# Nanobody substitutions against a Rhizobium oxidoreductase

The target was a molybdopterin-dependent oxidoreductase from Rhizobium leguminosarum, possibly a single domain of it.

Target sequence: MEITDAQFKNLPHVDLEVKGQDGTIYKYSGVELGRILALASIPIKAQLRGKDIDKFIVALGADGFGAVFSLPEFDTGRFIVADELDGEPIGASDGPLQVISPDDARRSRWVKQLNRITVRKALP

Starting nanobody, the first template (numbered sequentially, like the target): QVQLQESGGGLVQPGGSLRLSCAASGSSVSNYTMGWYRQPPGKQREWVATIYTIGYLDYADSVKGRFAISRDNAKNTVYLQMNDLKPEDTAVYYCNALNLDGSSWGQGTQVTVSS

Predicted complex (target, then binder):
Amino acid sequence: MEITDAQFKNLPHVDLEVKGQDGTIYKYSGVELGRILALASIPIKAQLRGKDIDKFIVALGADGFGAVFSLPEFDTGRFIVADELDGEPIGASDGPLQVISPDDARRSRWVKQLNRITVRKALP
Amino acid sequence: QVQLQESGGGLVQPGGSLRLSCAASGSSVSNYTMGWYRQPPGKQREWVATIYTIGYLDYADSVKGRFAISRDNAKNTVYLQMNDLKPEDTAVYYCNALNLDGSSWGQGTQVTVSS
């Protein structure tokens, strides 16, 4: 699925604070990734059943980079698709949309220039 | 196109309860992510609660534990049960239907919480 402006603007937004290595607090604002999945009728949380447990999404950036998020991760994961950093639109190198995964040990899944989300199944 | 009509608003004392209704026509509420929004006096419209097509329920922090959104597909209606109402809940409440193509809004119903 492609993320449209109408979908993004009409879902609830949240703020997410992330501490940088220098101690600076950066505030990202955007839509919880789980809400985007729910809008697309992808089962998460209490709606996730055994036949869907092996499903995952691929969040794809404009350069073809993709990161995987399993559906079970959305029970507790704090993933957002951000459009603002510290009250300003995210700059062109990372934005206009960027995945923020604040609880990962590394920023490898912070997909830049996010433009597509696909759902796949691990088992045949 | 879905058309939405809110009802059930009114004047209530703090601590009281109201149930808002959003009756839909032209399409089934089951095809949409249905939401409630509110606009307090002099403020911007803010999100309150959402029920997604898959049945997932989602609430703003300010109303968690006090408000409950539900859907009755047979009556083609979405509800917002509002309990333990506070003066800050005073607003015009709007129903919204959202899918991948866009959104539709109702006309709104006034809720006033005053002693």
């Amino acid at each position: 699925m492609e993320i449209t402006d109408a979908q993004f603007k009409n879902l609830p937004h949240v703020d997410l604070e992330v501490k940088g290595q220098d101690g600076t607090i950066y505030k990202y604002s955007g839509v919880e990734l789980g809400r985007i999945l729910a809008l697309a009728s992808i089962p998460i949380k209490a709606q996730l059943r055994g036949k869907d447990i092996d499903k995952f999404i691929v969040a794809l950036g404009a350069d073809g980079f993709g990161a995987v998020f399993s559906l079970p991760e959305f029970d507790t994961g704090r993933f957002i698709v951000a459009d603002e950093l510290d009250g300003e639109p995210i700059g062109a190198s990372d934005g206009p949309l960027q995945v923020i995964s604040p609880d990962d040990a590394r920023r490898s899944r912070w997909v830049k220039q996010l433009n597509r989300i696909t759902v796949r199944k691990a088992l045949p | 196109q879905v058309q939405l009509q809110e009802s059930g608003g009114g004047l209530v004392q703090p601590g009281g309860s109201l149930r808002l209704s959003c009756a839909a026509s032209g399409s089934s509420v089951s095809n949409y992510t249905m939401g409630w929004y509110r606009q307090p006096p002099g403020k911007q419209r803010e999100w309150v609660a959402t029920i997604y097509t898959i049945g997932y329920l989602d609430y703003a922090d300010s109303v968690k534990g006090r408000f409950a959104i539900s859907r009755d597909n047979a009556k083609n209606t979405v509800y917002l049960q509002m309990n333990d109402l506070k003066p800050e809940d005073t607003a015009v409440y709007y129903c919204n239907a959202l899918n991948l193509d866009g959104s539709s809004w109702g006309q709104g119903t006034q809720v006033t919480v005053s002693s």

All structures and binding outcomes here were computational predictions, and none was measured.

## Step 1: Thr53Ile + Tyr56Ala

In the binder's CDR2, Thr53 hydrogen-bonded to target Ser41, and Tyr56 lay against target Lys45. With Thr53Ile + Tyr56Ala, predicted binding deteriorated sharply. No reliable pose emerged. Isoleucine lacks the hydroxyl and alanine the ring, so either loss could have been responsible.

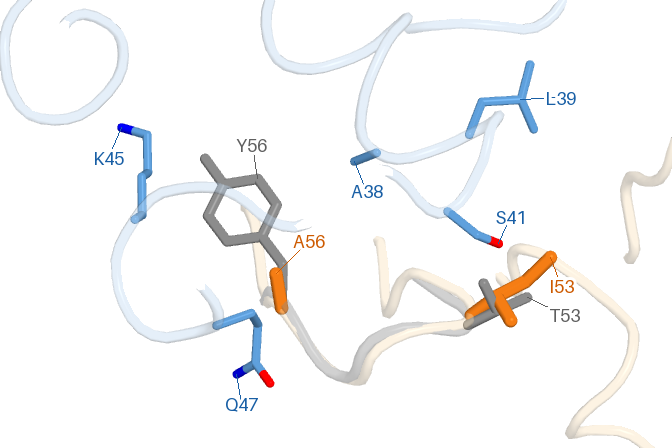
Thr53Ile + Tyr56Ala overlaid on the template's pose near target Ser41 and Lys45, with old side chains gray, new ones orange and target residues blue. In every panel, a dashed line is a polar contact in that particular model; a bond that most other predictions lack is treated as absent in the text.

## Step 2: Thr53Val + Leu98Ala

Binder Thr53 bonded to target Ser41, while Leu98 in CDR3 nestled against target Asn10, Leu11 and Leu39. The Thr53Val + Leu98Ala variant was predicted to bind far less strongly. It could not be placed with confidence, perhaps because valine cannot make the hydrogen bond or alanine is too short to fill leucine's space.

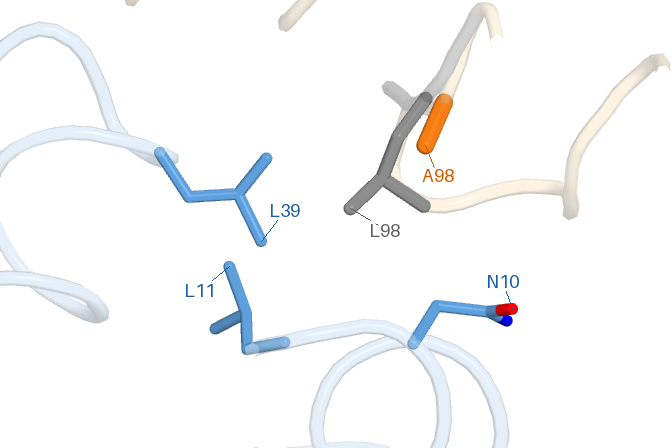
Leu98Ala overlaid on the template's pose, beside target Asn10, Leu11 and Leu39.

## Step 3: Thr53Ser + Asp101Tyr

The binder's Ser41 partner, Thr53, was changed together with CDR3 Asp101, which had no steady target contact. Thr53Ser + Asp101Tyr was a stronger predicted binder and became the template. Ser53 kept the hydrogen bond, consistent with a useful hydroxyl here, while Tyr101 found no lasting partner. The contacts did not explain the gain or assign it to either substitution.

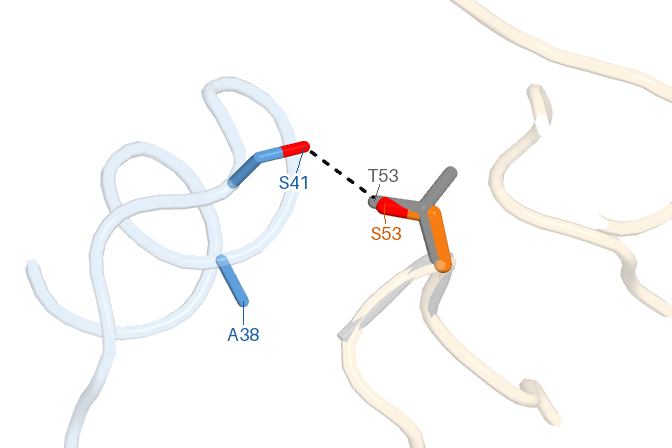
Thr53Ser beside target Ala38 and Ser41.

## Step 4: Thr50Tyr

Binder Thr50, in CDR2, had no consistent contact with the target. The modelled interface after Thr50Tyr was much more stable, and the substitution was carried forward. Tyr50 hydrogen-bonded to the backbone of target Asn10 and packed on Pro12, while binder Leu100 gained packing on target Gln7. Tyrosine probably spanned a gap that threonine could not, offering a ring to the proline and a hydroxyl to the backbone.

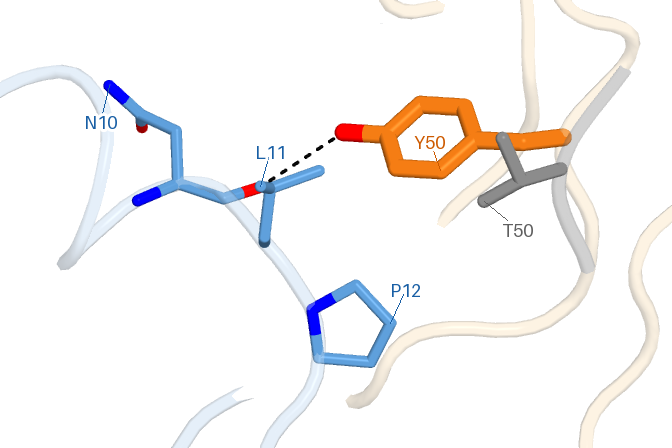
Thr50Tyr beside target Asn10, Leu11 and Pro12.

## Step 5: Asn99Thr

Asn99 in the binder's CDR3 only grazed target Leu39. Asn99Thr was predicted to be detrimental to binding, so the template stood. Binder residues 99, 102 and 103 gained hydrogen bonds to target Gln7, and Thr33 packed on Leu39. However, Tyr50 lost its bond to target Asn10, Leu98 its packing on Asn10, and Ile54 its packing on Ala38. The new contacts apparently did not repay those losses.

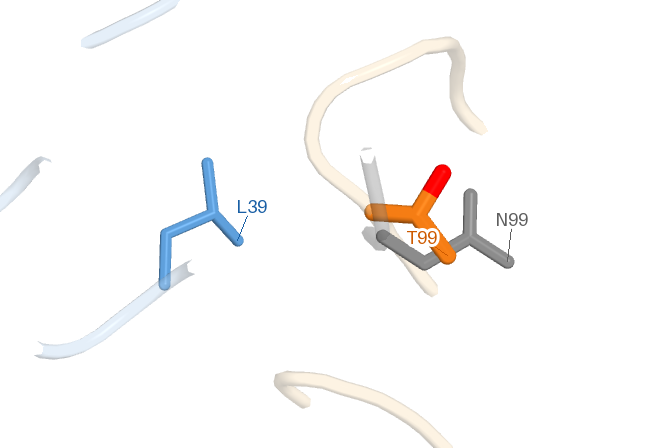
Asn99Thr beside target Leu39.

## Step 6: Ser103Thr

Binder Ser103, in CDR3, brushed target Asn10. For the Ser103Thr variant, predicted binding persisted about unchanged, and the template was kept. Thr103 packed on Asn10, but its extra methyl group seemed to add little.

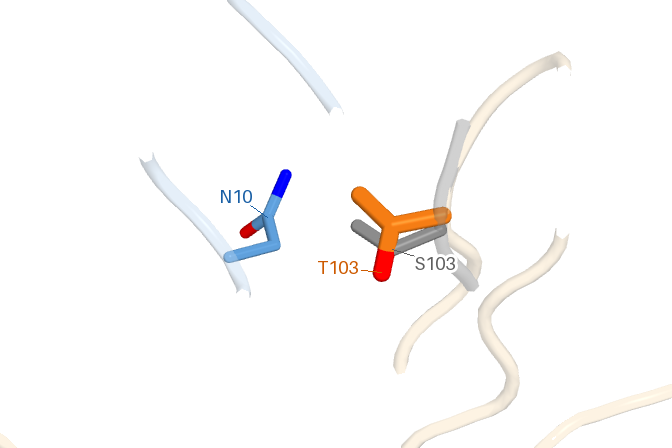
Ser103Thr beside target Asn10.

## Step 7: Asn99Tyr

Binder Asn99, at the fringe of target Leu39, was replaced with an aromatic residue. The Asn99Tyr variant was expected to bind much less strongly and was dropped. Tyr99 merely skimmed target Gln7, while binder Ile54 lost its packing on Ala38 and Leu100 its packing on Leu39. Both replacements of Asn99 disturbed contacts elsewhere, suggesting that it helped position the binder.

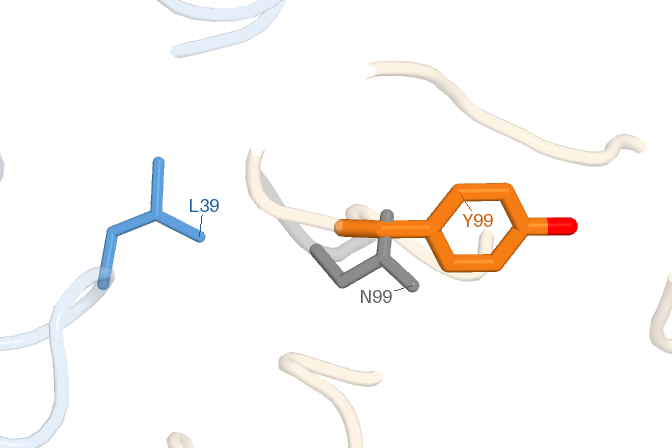
Asn99Tyr beside target Leu39.

## Step 8: Thr33Asn + Asp58Glu

Binder Thr33 in CDR1 lightly touched target Leu39, and Asp58 in CDR2 formed a salt bridge with target Arg35. Thr33Asn + Asp58Glu was a far weaker predicted binder than the template. Asn33 packed on Leu39 and bonded to its backbone. Glu58 kept the salt bridge but lay near target Glu32, where its longer reach may have brought repulsion. Binder Tyr50's bond to Asn10 disappeared, as did packing by Ile54 on Ala38 and Tyr56 on Lys45. Neither substitution was tested alone.

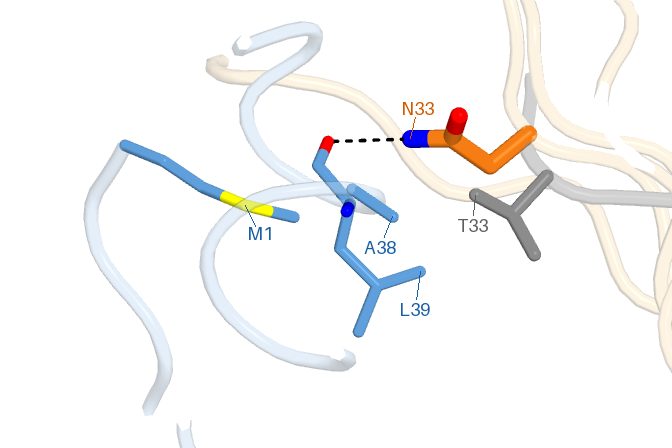
Thr33Asn beside target Met1, Ala38 and Leu39.

## Step 9: Tyr56Gln

Binder Tyr56 rested against target Lys45. The modelled interface after Tyr56Gln was less stable, and tyrosine stayed. Gln56 made only glancing contact with target Ala38, Ile44, Lys45 and Gln47, perhaps being too polar to pack well there. As with Asn99Thr, the binder gained bonds to Gln7 and packing on Leu39 but gave up contacts with Asn10 and Ala38.

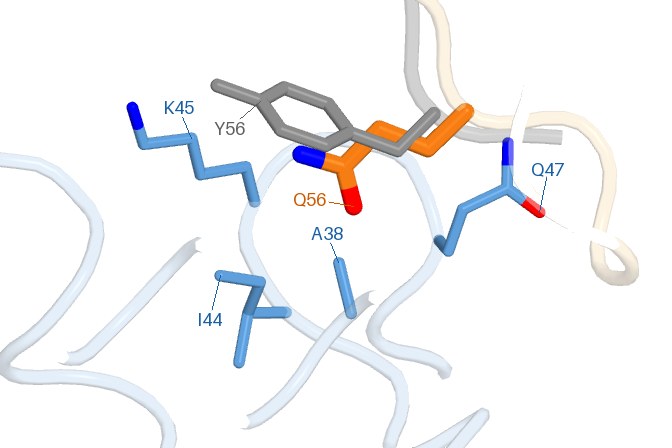
Tyr56Gln beside target Ala38, Ile44, Lys45 and Gln47.

## Step 10: Ser103Ala

Binder Ser103 still made only slight contact with target Asn10. Ser103Ala was predicted to be beneficial for binding and joined the template. Ala103 touched Asn10 just as lightly, and binder Leu100 lost its packing on target Gln7. The hydroxyl appeared dispensable, but the contacts did not account for the improvement.

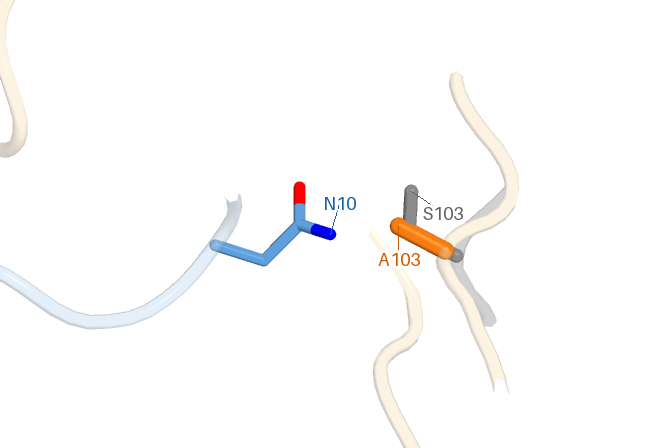
Ser103Ala beside target Asn10.

## Step 11: Thr33Val + Ile54Gln

Binder Thr33 grazed target Leu39, while Ile54 in CDR2 packed on target Ala38, Ser41 and Gln47. For Thr33Val + Ile54Gln, computed binding deteriorated, and neither was kept. Val33 packed on Leu39. Gln54 still lay against Ser41 and Gln47 but traded packing on Ala38 for a bond to its backbone. Losing that nonpolar contact may have been costly, though Val33 could also have contributed.

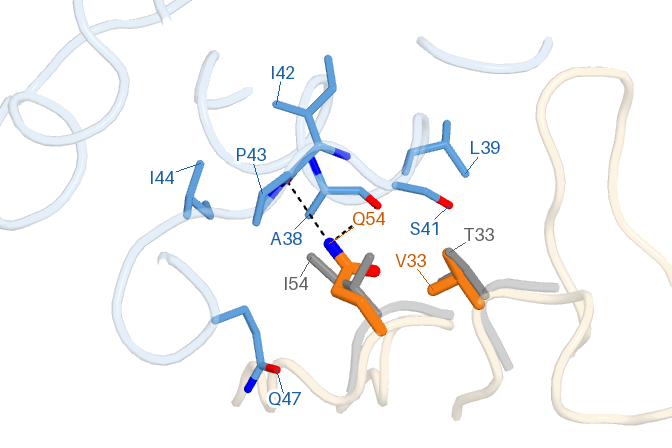
Thr33Val + Ile54Gln beside target Ala38, Leu39, Ser41 and Gln47.

## Step 12: Tyr50Ser

Binder Tyr50 bonded to the backbone of target Asn10 and by now packed on both Leu11 and Pro12. The Tyr50Ser variant was predicted to bind less strongly, so the template was unchanged. Ser50, like the original threonine, held no steady contact. A hydroxyl on a short side chain apparently could not reach this surface.

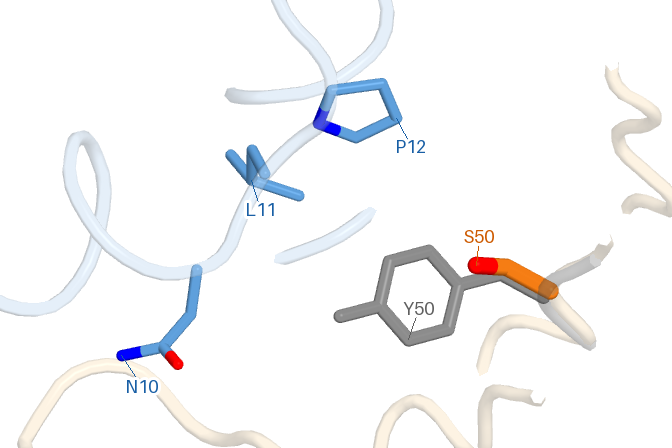
Tyr50Ser beside target Asn10, Leu11 and Pro12.

## Step 13: Gly55Tyr

Binder Gly55, in CDR2, scarcely met target Gln47. As a variant of the template, Gly55Tyr was a weaker predicted binder and was set aside. Tyr55 packed on target Ala46 and Gln47, and Tyr56 on Ile44. However, binder Ser53 switched its bond from Ser41 to Gln47, Ile54 left Ser41, and Tyr52 left Leu39. The added bulk probably displaced the loop from a better position.

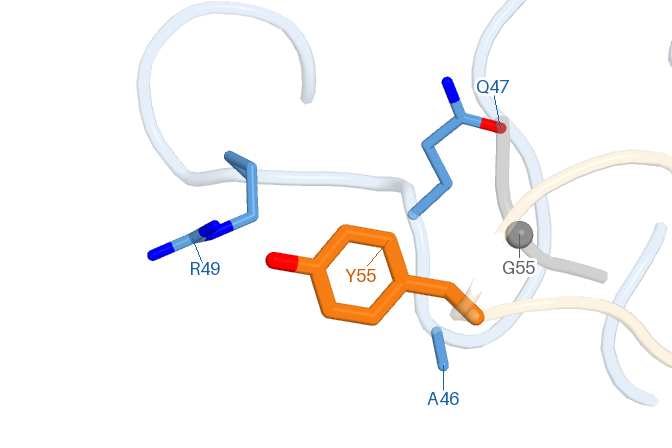
Gly55Tyr beside target Ala46, Gln47 and Arg49, with the template overlaid on the variant's pose.

## Step 14: Ile54Tyr + Leu98Asn

Binder Ile54 sat against target Ala38, Ser41 and Gln47, and Leu98 against Asn10, Leu11 and Leu39. The interface after Ile54Tyr + Leu98Asn was predicted to be far less stable. No trustworthy pose was found. Tyrosine may have crowded its site, or polar asparagine may have suited the target's leucines poorly.

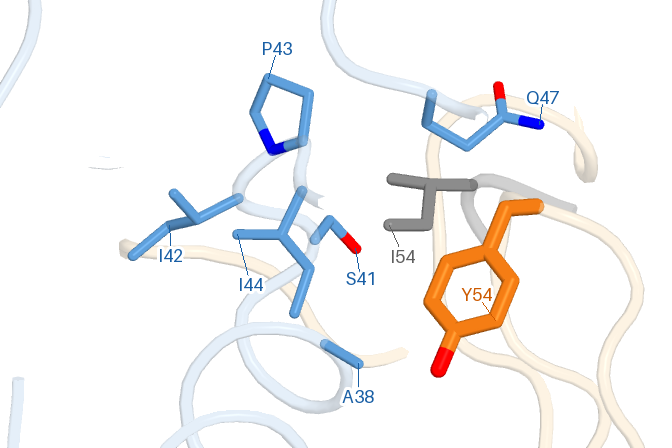
Ile54Tyr beside target Ala38, Ser41, Ile44 and Gln47.

## Step 15: Tyr56Met + Gly102Asn

Binder Tyr56 leaned on target Lys45, and Gly102 in CDR3 brushed target Ala6. Tyr56Met + Gly102Asn was expected to benefit binding, and both entered the template. Met56 packed on target Ala38 and Ile44, Asn102 still only brushed Ala6, and binder Tyr50 gained packing on Asn10. Flexible, nonpolar methionine plausibly suited this patch better than tyrosine or glutamine, although its effect was not separated from that of Asn102.

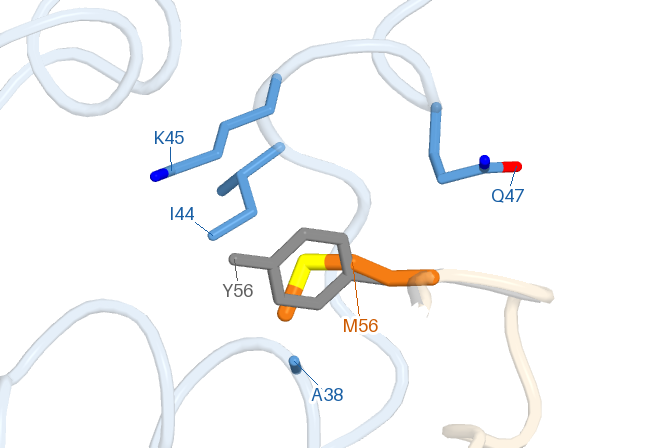
Tyr56Met beside target Ala38, Ile44, Lys45 and Gln47.

## Step 16: Tyr52Ile + Leu98Thr

Binder Tyr52 in CDR2 covered target Ala38 and Leu39, while Leu98 packed on Asn10, Leu11 and Leu39. With Tyr52Ile + Leu98Thr, predicted binding deteriorated greatly, and the template stood. The variant had no dependable pose, possibly because both substitutions shrank side chains that met target Leu39.

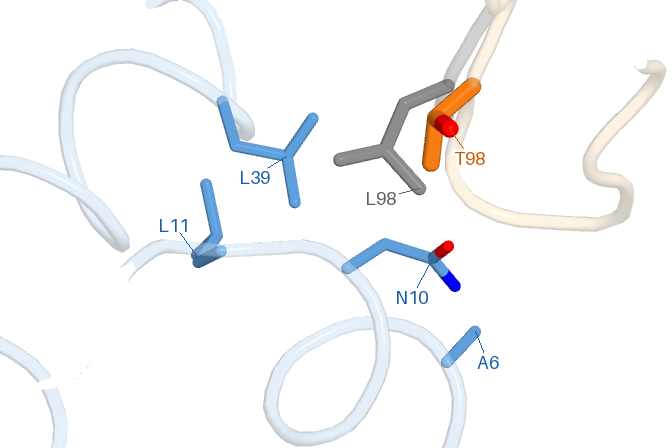
Leu98Thr overlaid on the template's pose, beside target Ala6, Asn10, Leu11 and Leu39.

## The final design

The best design came from step 15 and carried Thr50Tyr + Thr53Ser + Tyr56Met + Asp101Tyr + Gly102Asn + Ser103Ala. It was predicted to bind far better than the starting nanobody, with a confidently modelled interface.

Final sequence: QVQLQESGGGLVQPGGSLRLSCAASGSSVSNYTMGWYRQPPGKQREWVAYIYSIGMLDYADSVKGRFAISRDNAKNTVYLQMNDLKPEDTAVYYCNALNLYNASWGQGTQVTVSS

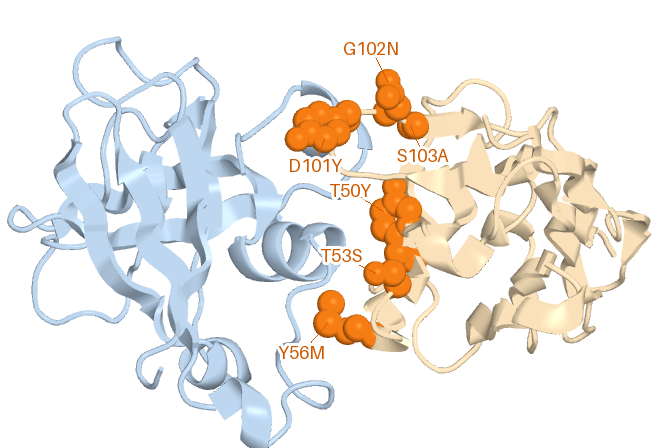
The final complex, with the target pale blue, the binder pale orange and side chains that differ from the start as orange spheres.

## What the target wanted from a binder

The predictions favored nonpolar packing around the target helix bearing Ala38 and Leu39, supplied by binder Tyr52, Ile54, Met56, Leu98 and Leu100. At target Asn10 to Pro12, they favored a long aromatic side chain with a hydroxyl, Tyr50, which gave the largest gain from a single substitution. Framework Tyr37 also bonded to the Asn10 backbone, Trp47 packed on Pro12, and small Ala103 lay against Asn10. The other polar anchors were a small hydroxyl side chain at binder position 53 for target Ser41, the short acid Asp58 for Arg35, and Leu100's backbone, finally bonded to Thr4.

The predictions disfavored short side chains at binder position 50, bulk at 55, glutamine at 56, and threonine or tyrosine in place of Asn99. Every variant that replaced Leu98 or removed the hydroxyl at 53 lacked a reliable pose, though each carried a second substitution. New contacts with target Gln7 or Gln47 did not appear worth loosening the hold on Asn10, Ala38 or Ser41.